# Nanobody interface with the BEN domain of human BEN domain-containing protein 7

Target sequence: GFDVFMPKSQLDSILSNYTRSGSLLFRKLVCAFFDDKTLANSLPNGKRKRGLNDNRKGLDQNIVGAIKVFTEKYCTANHVDKLPGPRDWVQILQDQIKLARRRLKR

Starting nanobody, numbered sequentially: EVQLVESGGGLVQPGRSLTLSCAASGFTVSSALMGWYRQAPGKQRELVAAILGGITTYADSVKGRFTISRDNAKNSIYLQMNSLRPEDTALYYCAAYIIGRSKSYWGQGTQVTVSS

The two are predicted to dock like this:
Amino acid sequence: GFDVFMPKSQLDSILSNYTRSGSLLFRKLVCAFFDDKTLANSLPNGKRKRGLNDNRKGLDQNIVGAIKVFTEKYCTANHVDKLPGPRDWVQILQDQIKLARRRLKR
Amino acid sequence: EVQLVESGGGLVQPGRSLTLSCAASGFTVSSALMGWYRQAPGKQRELVAAILGGITTYADSVKGRFTISRDNAKNSIYLQMNSLRPEDTALYYCAAYIIGRSKSYWGQGTQVTVSS
Repeated sequence: GFDVFMPKSQLDSILSNYTRSGSLLFRKLVCAFFDDKTLANSLPNGKRKRGLNDNRKGLDQNIVGAIKVFTEKYCTANHVDKLPGPRDWVQILQDQIKLARRRLKR
Repeated sequence: EVQLVESGGGLVQPGRSLTLSCAASGFTVSSALMGWYRQAPGKQRELVAAILGGITTYADSVKGRFTISRDNAKNSIYLQMNSLRPEDTALYYCAAYIIGRSKSYWGQGTQVTVSS
């Protein structure tokens, strides 16, 4: 219910405030759908580093993929010229993971 | 508990229309990125349509033929599928990405078969 999740008005605010940068919109959506604990314990590509039995998990690629498609379509519809390239998506996720890890270590 | 329940699938002839429904419980559809996905045998699951806030998106293969919509009062989303083709044959899933939950939620799927 509403008591567990960000209110609809906060989601609308995210969408209304980020018309100028696809990268910024993507970062905000990542932080909206993934909490710090999940980000800190994740791998950006869903890749396991040491085989299939590694307990560390990639971010849910369905969420990542949906956010990417949404960001691309939003930017096109709102004439935002700066879209992340393929390497930029991964780098943005890596940056958010690092930032989440720093927030939790405080 | 989050639940997504799809309905409306079936066997239809090419060129006909079909409406899929997804009833959500345990969260409010207006606070989520909601989507329809499909998976045909031997293929990867693909996003067909999605809705977040007032923005809708579509796969290129269905653009102009399919329409996603949301009814907040019924806590449901729909997929109107017009001009159906055999290539649209797939198991269609409702999915939800809920703010703060860090995971995707899926329905059981509803089969759409487009055949003469």

All structures and outcomes here came from model predictions, and none was measured experimentally.

## The three binder loops

The first design combined T57→W, S102→Y and S104→R. Binder T57 had rested on target F70 and K73, S102 had hydrogen-bonded to target F33, D35 and T38, and S104 to target D60. It was a poorer predicted binder than the starting nanobody, which remained the reference. No reliable pose emerged, perhaps because bulky side chains disrupted the serines' hydrogen bonds.

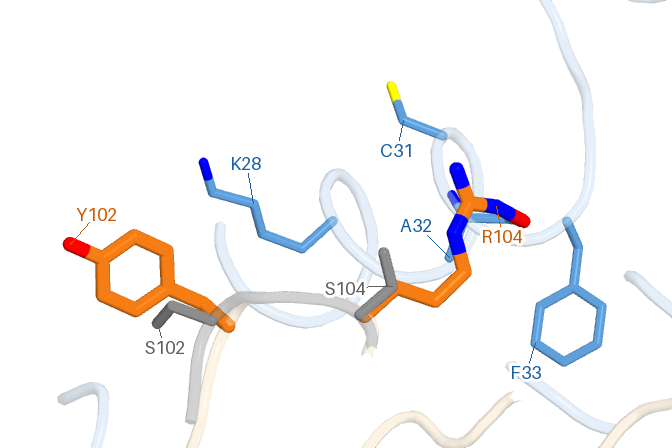
S102→Y and S104→R near target K28, C31, A32 and F33 (blue), with the old binder overlaid on the new pose, old side chains gray and new ones orange. Each close-up shows one of several predicted models, with close polar atoms joined by dashes; the text goes by what most predictions agree on, which may be fewer bonds.

T28→I, S30→Q and G53→Y changed the rim, where binder T28 had no steady partner, S30 grazed target L11 and G53 grazed target L15. The result was a poorer predicted binder. Its placement was uncertain, which those faint contacts did little to explain.

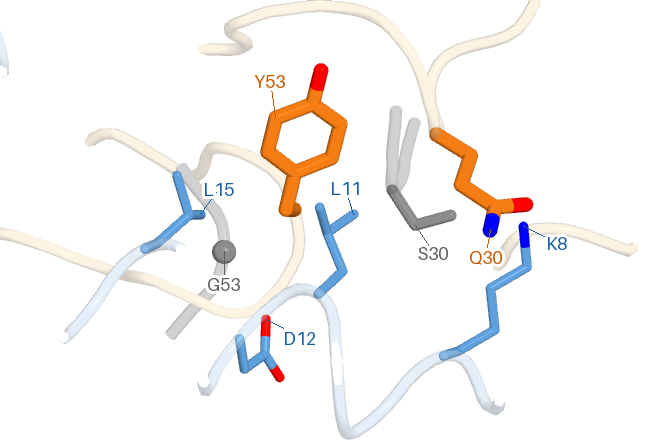
G53→Y and S30→Q with target K8, L11, D12 and L15.

Next came S30→Y, L52→I and R101→M. Binder S30 had brushed target L11, L52 had lain against target L11, L15 and F70, and R101 against target F5. This was a poorer predicted binder, with no dependable pose. Isoleucine branches closer to the backbone than leucine and may have fitted badly, though no swap was tested alone.

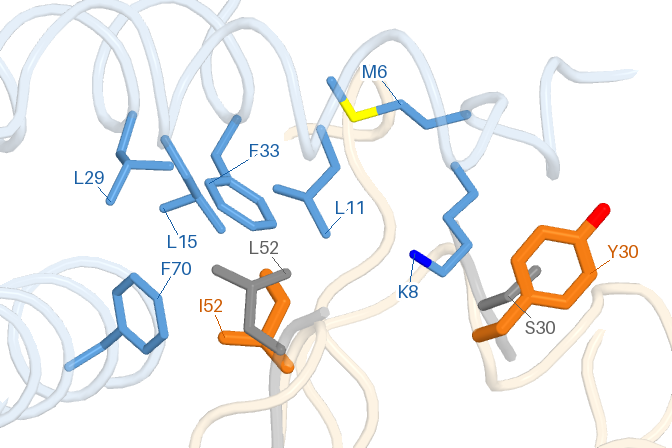
L52→I and S30→Y with target L11, L15, F33 and F70.

I55→E, I99→F and S104→R altered the binder's contacts with, respectively, target F70 and Y74, the target patch of M6, L11, A32 and F33, and target D60. The design was a poorer predicted binder and could not be placed reliably. A charge beside aromatic rings, or crowding in CDR3, could have been responsible.

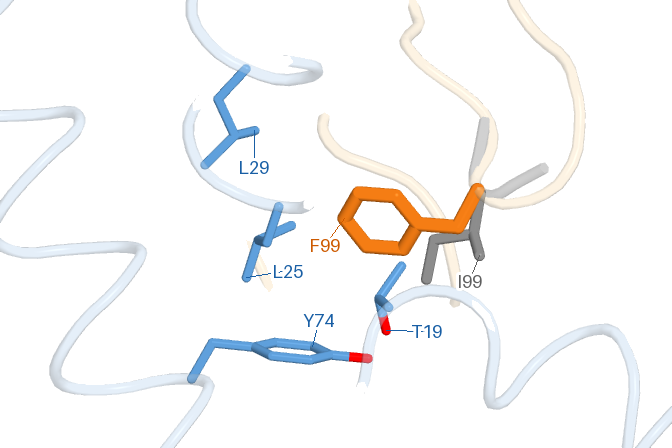
I99→F near target T19, L25, L29 and Y74, with the old binder overlaid on the new pose.

Another design carried I55→T, Y97→I and K103→R. Binder I55 had touched target F70 and Y74, Y97 had spanned target F33, N62, I63 and A66, and K103 had skimmed target D60 and I63. It was a far better predicted binder and became the reference. T55 and R103 kept their predecessors' partners, while I97 retained target F33 and I63. That largely nonpolar site may have preferred a side chain without a hydroxyl, but the gain belonged to the swaps jointly.

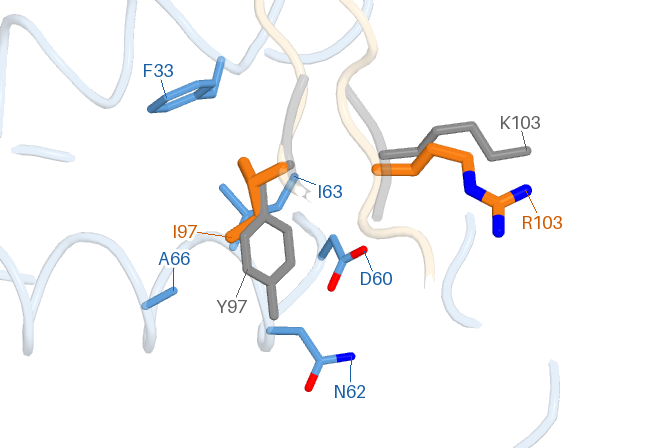
Y97→I and K103→R with target F33, D60, N62, I63 and A66.

## Around target L11, F33 and F70

L33→M, T57→V and R103→E followed. Binder L33 had leaned on target F33 and F70, T57 on target F70 and K73, and R103 only lightly on target D60 and I63. As a predicted binder, the design was about level with the reference and was not kept. The new residues held the same partners. CDR1 gained contacts with target D3 and F5, possibly offset by binder L52 losing target L15.

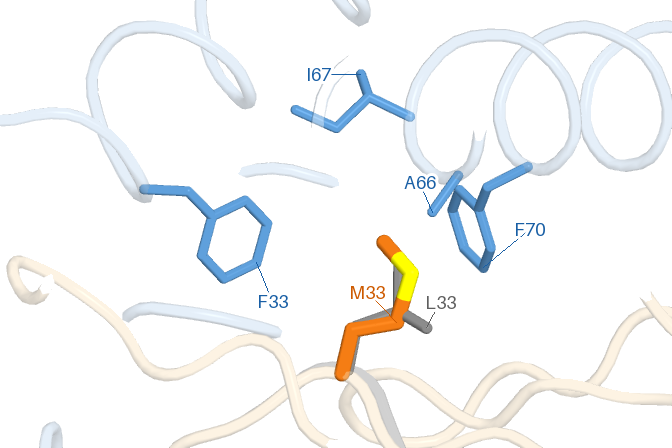
L33→M with target F33, A66, I67 and F70.

T55→V, I99→V and S104→T were conservative swaps at binder positions facing target F70 and Y74, target L11, and target D60 and N62, respectively. They gave a comparable predicted binder, and the reference stood. V99 added target F33, and T104 traded the hydrogen bond to target N62 for packing. Binder L33 moved from target F33 and F70 to A66, so gains and losses may have cancelled.

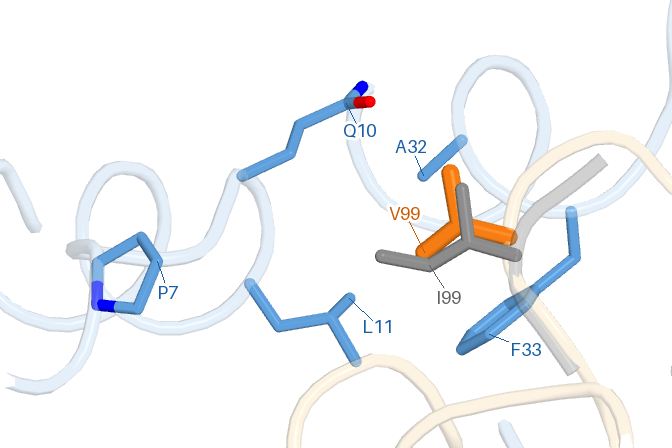
I99→V with target P7, Q10, L11, A32 and F33.

S30→D, S102→F and R103→Y came together. Binder S30 had grazed target L11 and R103 target D60 and I63, whereas S102 had hydrogen-bonded to target F33, D35 and T38. A far poorer predicted binder resulted, without a credible pose. Phenylalanine cannot supply serine's side-chain hydrogen bonds, making that swap a plausible cause.

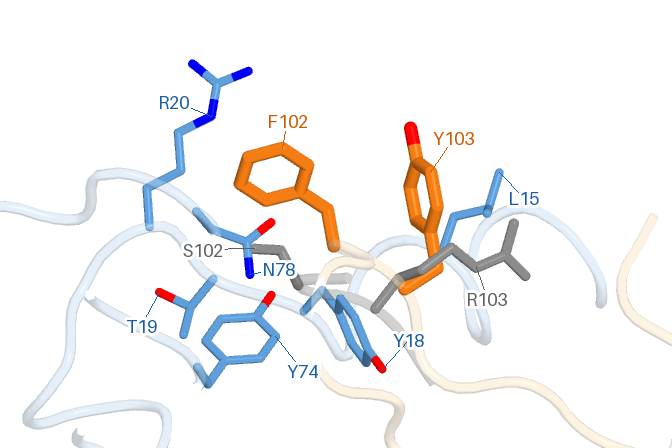
S102→F and R103→Y near target L15, Y18, R20 and Y74, with the old binder overlaid on the new pose.

S31→W, L33→I and R103→M replaced binder residues that had brushed target L11, pressed on target F33 and F70, and skimmed target D60 and I63, respectively. This was a far poorer predicted binder whose position remained unresolved. Tryptophan's bulk or isoleucine's branching might have distorted CDR1.

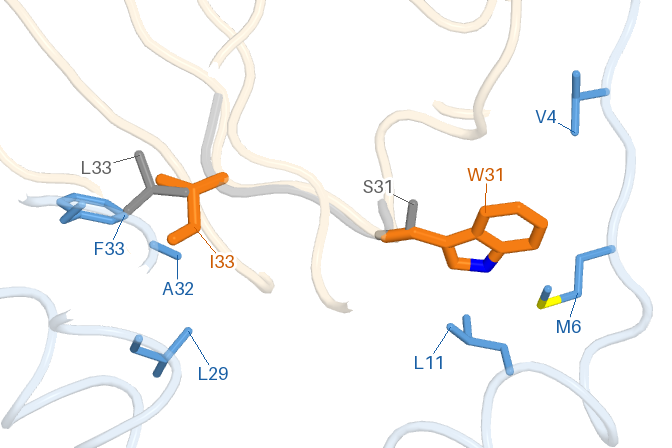
L33→I and S31→W near target M6, L11, L29 and F33, with the old binder overlaid on the new pose.

Within CDR3, I97→Y, I99→A and S104→R were combined. Binder I97 had contacted target F33 and I63, I99 target L11, and S104 target D60 and N62. The design was a far poorer predicted binder, lacking a trustworthy pose. Alanine probably gave up nonpolar packing, and arginine may have been too long to replace serine's hydrogen bonds.

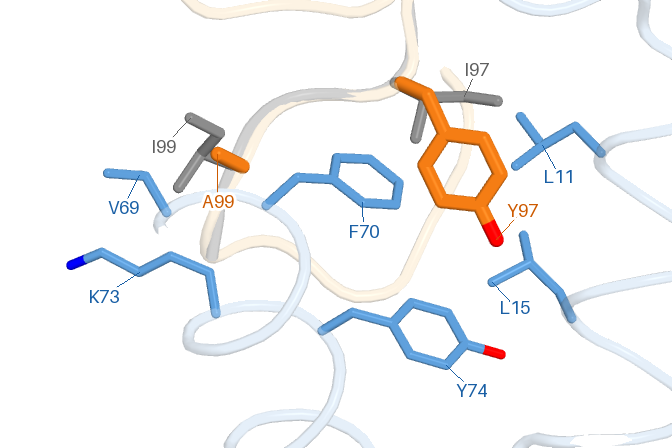
I97→Y and I99→A near target L11, L15, F70 and Y74, with the old binder overlaid on the new pose.

The next swaps were S30→E, A32→F and I97→M. Binder S30 and A32 had scarcely reached target L11, while I97 sat against target F33 and I63. They made a far poorer predicted binder. With no settled pose to inspect, crowding by the new ring was only a guess at the cause.

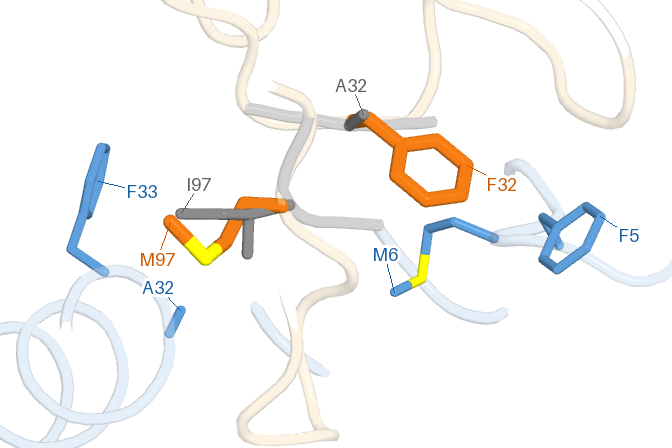
I97→M and A32→F near target F5, M6, A32 and F33, with the old binder overlaid on the new pose.

## CDR2 and the target helices

G53→S, I99→V and S104→T were tried together. Binder G53 had lightly touched target D12, I99 had rested on target L11, and S104 had hydrogen-bonded to target D60 and N62. This was a better predicted binder and became the reference. S53 hydrogen-bonded to target D12, V99 stayed on target L11, and T104 held target D60 while packing against target N62. The same CDR3 swaps had made little difference alongside T55→V, suggesting that the new bond between hydroxyl and carboxylate mattered.

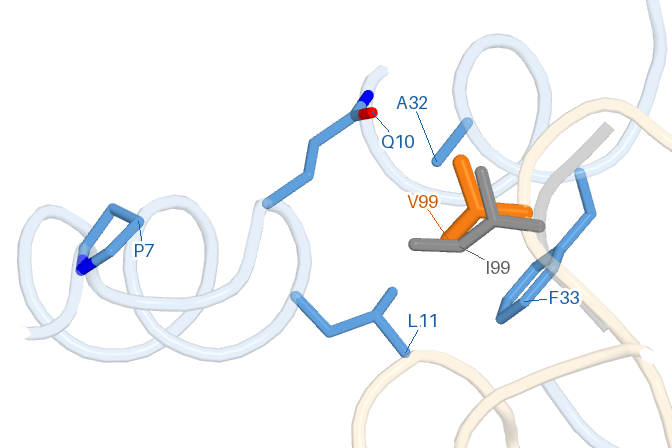
I99→V with target P7, Q10, L11, A32 and F33.

V29→I, T57→V and R103→E came next. Binder V29 had no lasting target contact, T57 lay on target V69 and F70, and R103 grazed target D60 and I63. The design was a similar predicted binder and was set aside. V57 contacted target F70 and K73, while I29 and E103 gained no partners, which may explain the lack of change.

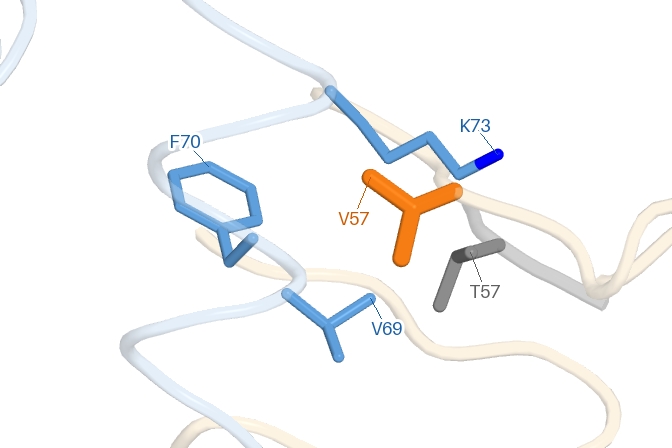
T57→V with target V69, F70 and K73.

S31→D, L33→M and T57→V spanned CDR1 and CDR2. Binder S31 had brushed target L11, L33 had touched target A66 and F70, and T57 target V69 and F70. A slightly better predicted binder emerged and took over as the reference. M33 added target F33, V57 met target F70 and K73, and D31 skimmed target S9 and L11. Binder framework Y37 also gained a hydrogen bond to target N62. Flexible methionine may have fitted well between the rings, although M33 and V57 had brought no gain in an earlier combination.

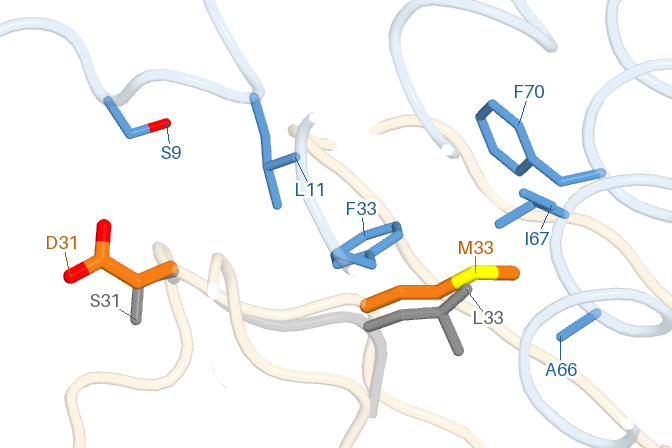
L33→M and S31→D with target S9, L11, F33, A66 and F70.

D31→S, T55→L and I97→L changed binder positions lying near target S9 and L11, on target F70 and Y74, and on target F33 and I63, respectively. The design was a poorer predicted binder. L55 added target L15 and L97 kept the same partners, but binder Y37 lost target N62 and binder L47 lost target V69. Those framework losses perhaps outweighed the extra packing.

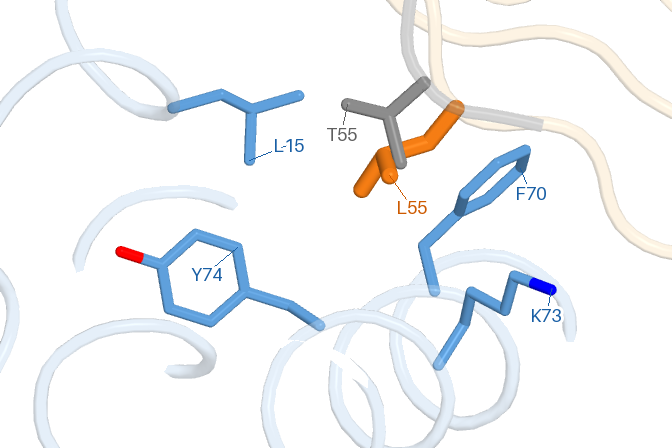
T55→L with target L15, F70, K73 and Y74.

## CDR3 along target F33

S53→K, I98→L and S102→D formed another design. Binder S53 had hydrogen-bonded to target D12, I98 had grazed target F33, and S102 had bonded to target F33, D35 and T38. It was a far poorer predicted binder with no reliable placement. Aspartate may have been repelled by target D35, and lysine, despite complementing target D12 in charge, may have been too large.

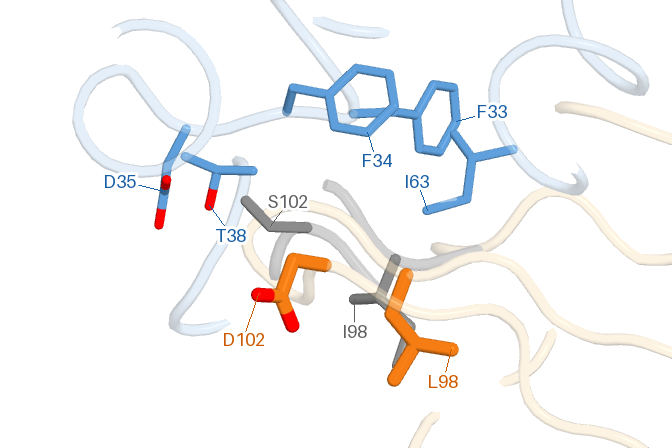
S102→D and I98→L with target F33, F34, D35, T38 and I63.

I97→F, R103→K and T104→S all fell in CDR3. Binder I97 had sat on target F33 and I63, R103 had skimmed target D60 and I63, and T104 had hydrogen-bonded to target D60 and N62. This was an essentially equivalent predicted binder, leaving the reference in place. F97 also reached target N62 and A66, and S104 preserved the hydrogen bonds. Binder R45 replaced Y37 as a partner of target N62. Position 97 apparently had room for a nonpolar ring.

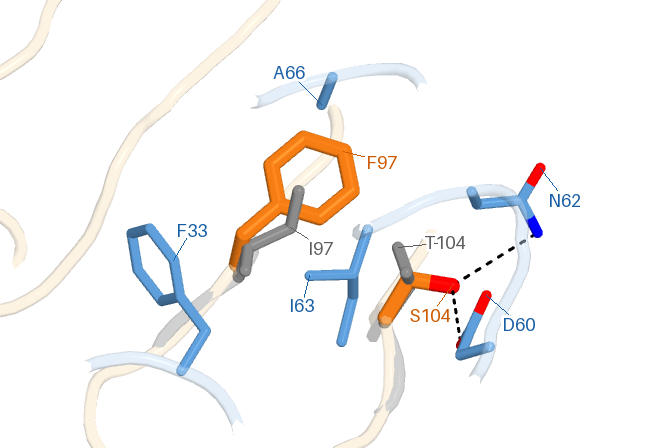
I97→F and T104→S with target F33, D60, N62, I63 and A66.

S53→G, I97→A and V99→I were also combined. Binder S53 had engaged target L11, D12 and L15, I97 target F33 and I63, and V99 target L11 and F33. The outcome was a poorer predicted binder. G53 lacked the hydrogen bond to target D12, I99 lost target F33, and A97 offered less surface to the same partners. Any of these could have contributed, as could lost framework contacts with target N62 and V69.

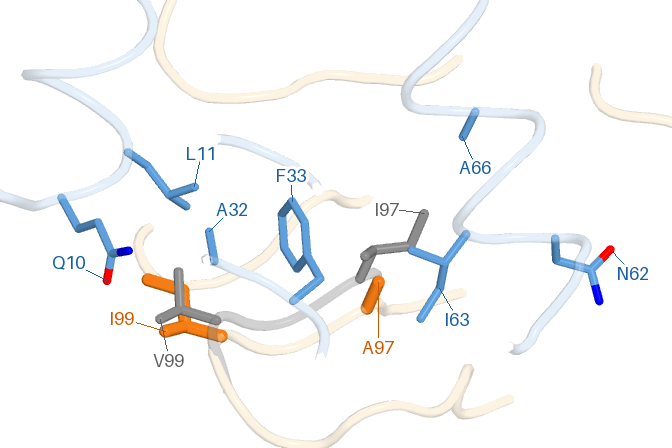
V99→I and I97→A with target L11, A32, F33, I63 and A66.

## The whole interface

The best design carried S31→D, L33→M, G53→S, I55→T, T57→V, Y97→I, I99→V, K103→R and S104→T, and was a far better predicted binder than the starting nanobody.

Final sequence: EVQLVESGGGLVQPGRSLTLSCAASGFTVSDAMMGWYRQAPGKQRELVAAILSGTTVYADSVKGRFTISRDNAKNSIYLQMNSLRPEDTALYYCAAIIVGRSRTYWGQGTQVTVSS

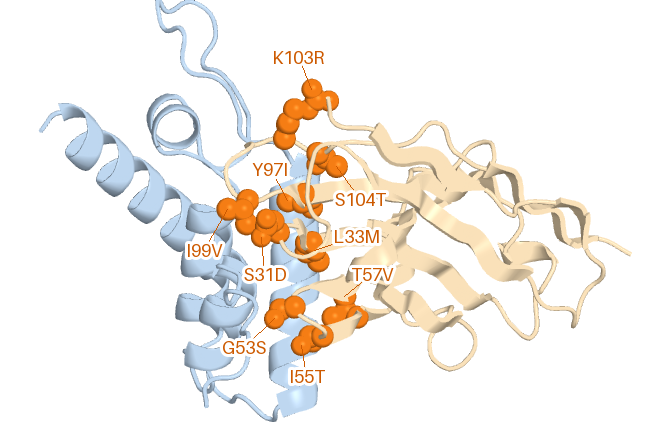
The final complex, with the target pale blue, the binder pale orange and side chains that differ from the start as orange spheres.

The predictions favored medium-sized nonpolar side chains over the target's hydrophobic face. Binder M33 and L52 bridged target F33 and F70, V57 covered target F70 and K73, and V99 met target L11 and F33. Binder position 97, on target F33 and I63, suited isoleucine and tolerated phenylalanine, while threonine sufficed at 55 against target F70 and Y74.

Around that core, they favored small hydroxyl side chains facing acids: binder S53 at target D12, S102 at target D35, and threonine or serine at 104 at target D60. Backbone bonds from binder G100 and S102 to target A32 and F33 held CDR3 in place, and binder D60 formed a salt bridge with target K73. Binder position 103 tolerated either charge.

Because the swaps came in groups, the warnings were tentative. The predictions disfavored designs with aromatic or acidic residues at binder position 102, arginine at 104, large side chains at 53, or bulky rings at 30 to 32.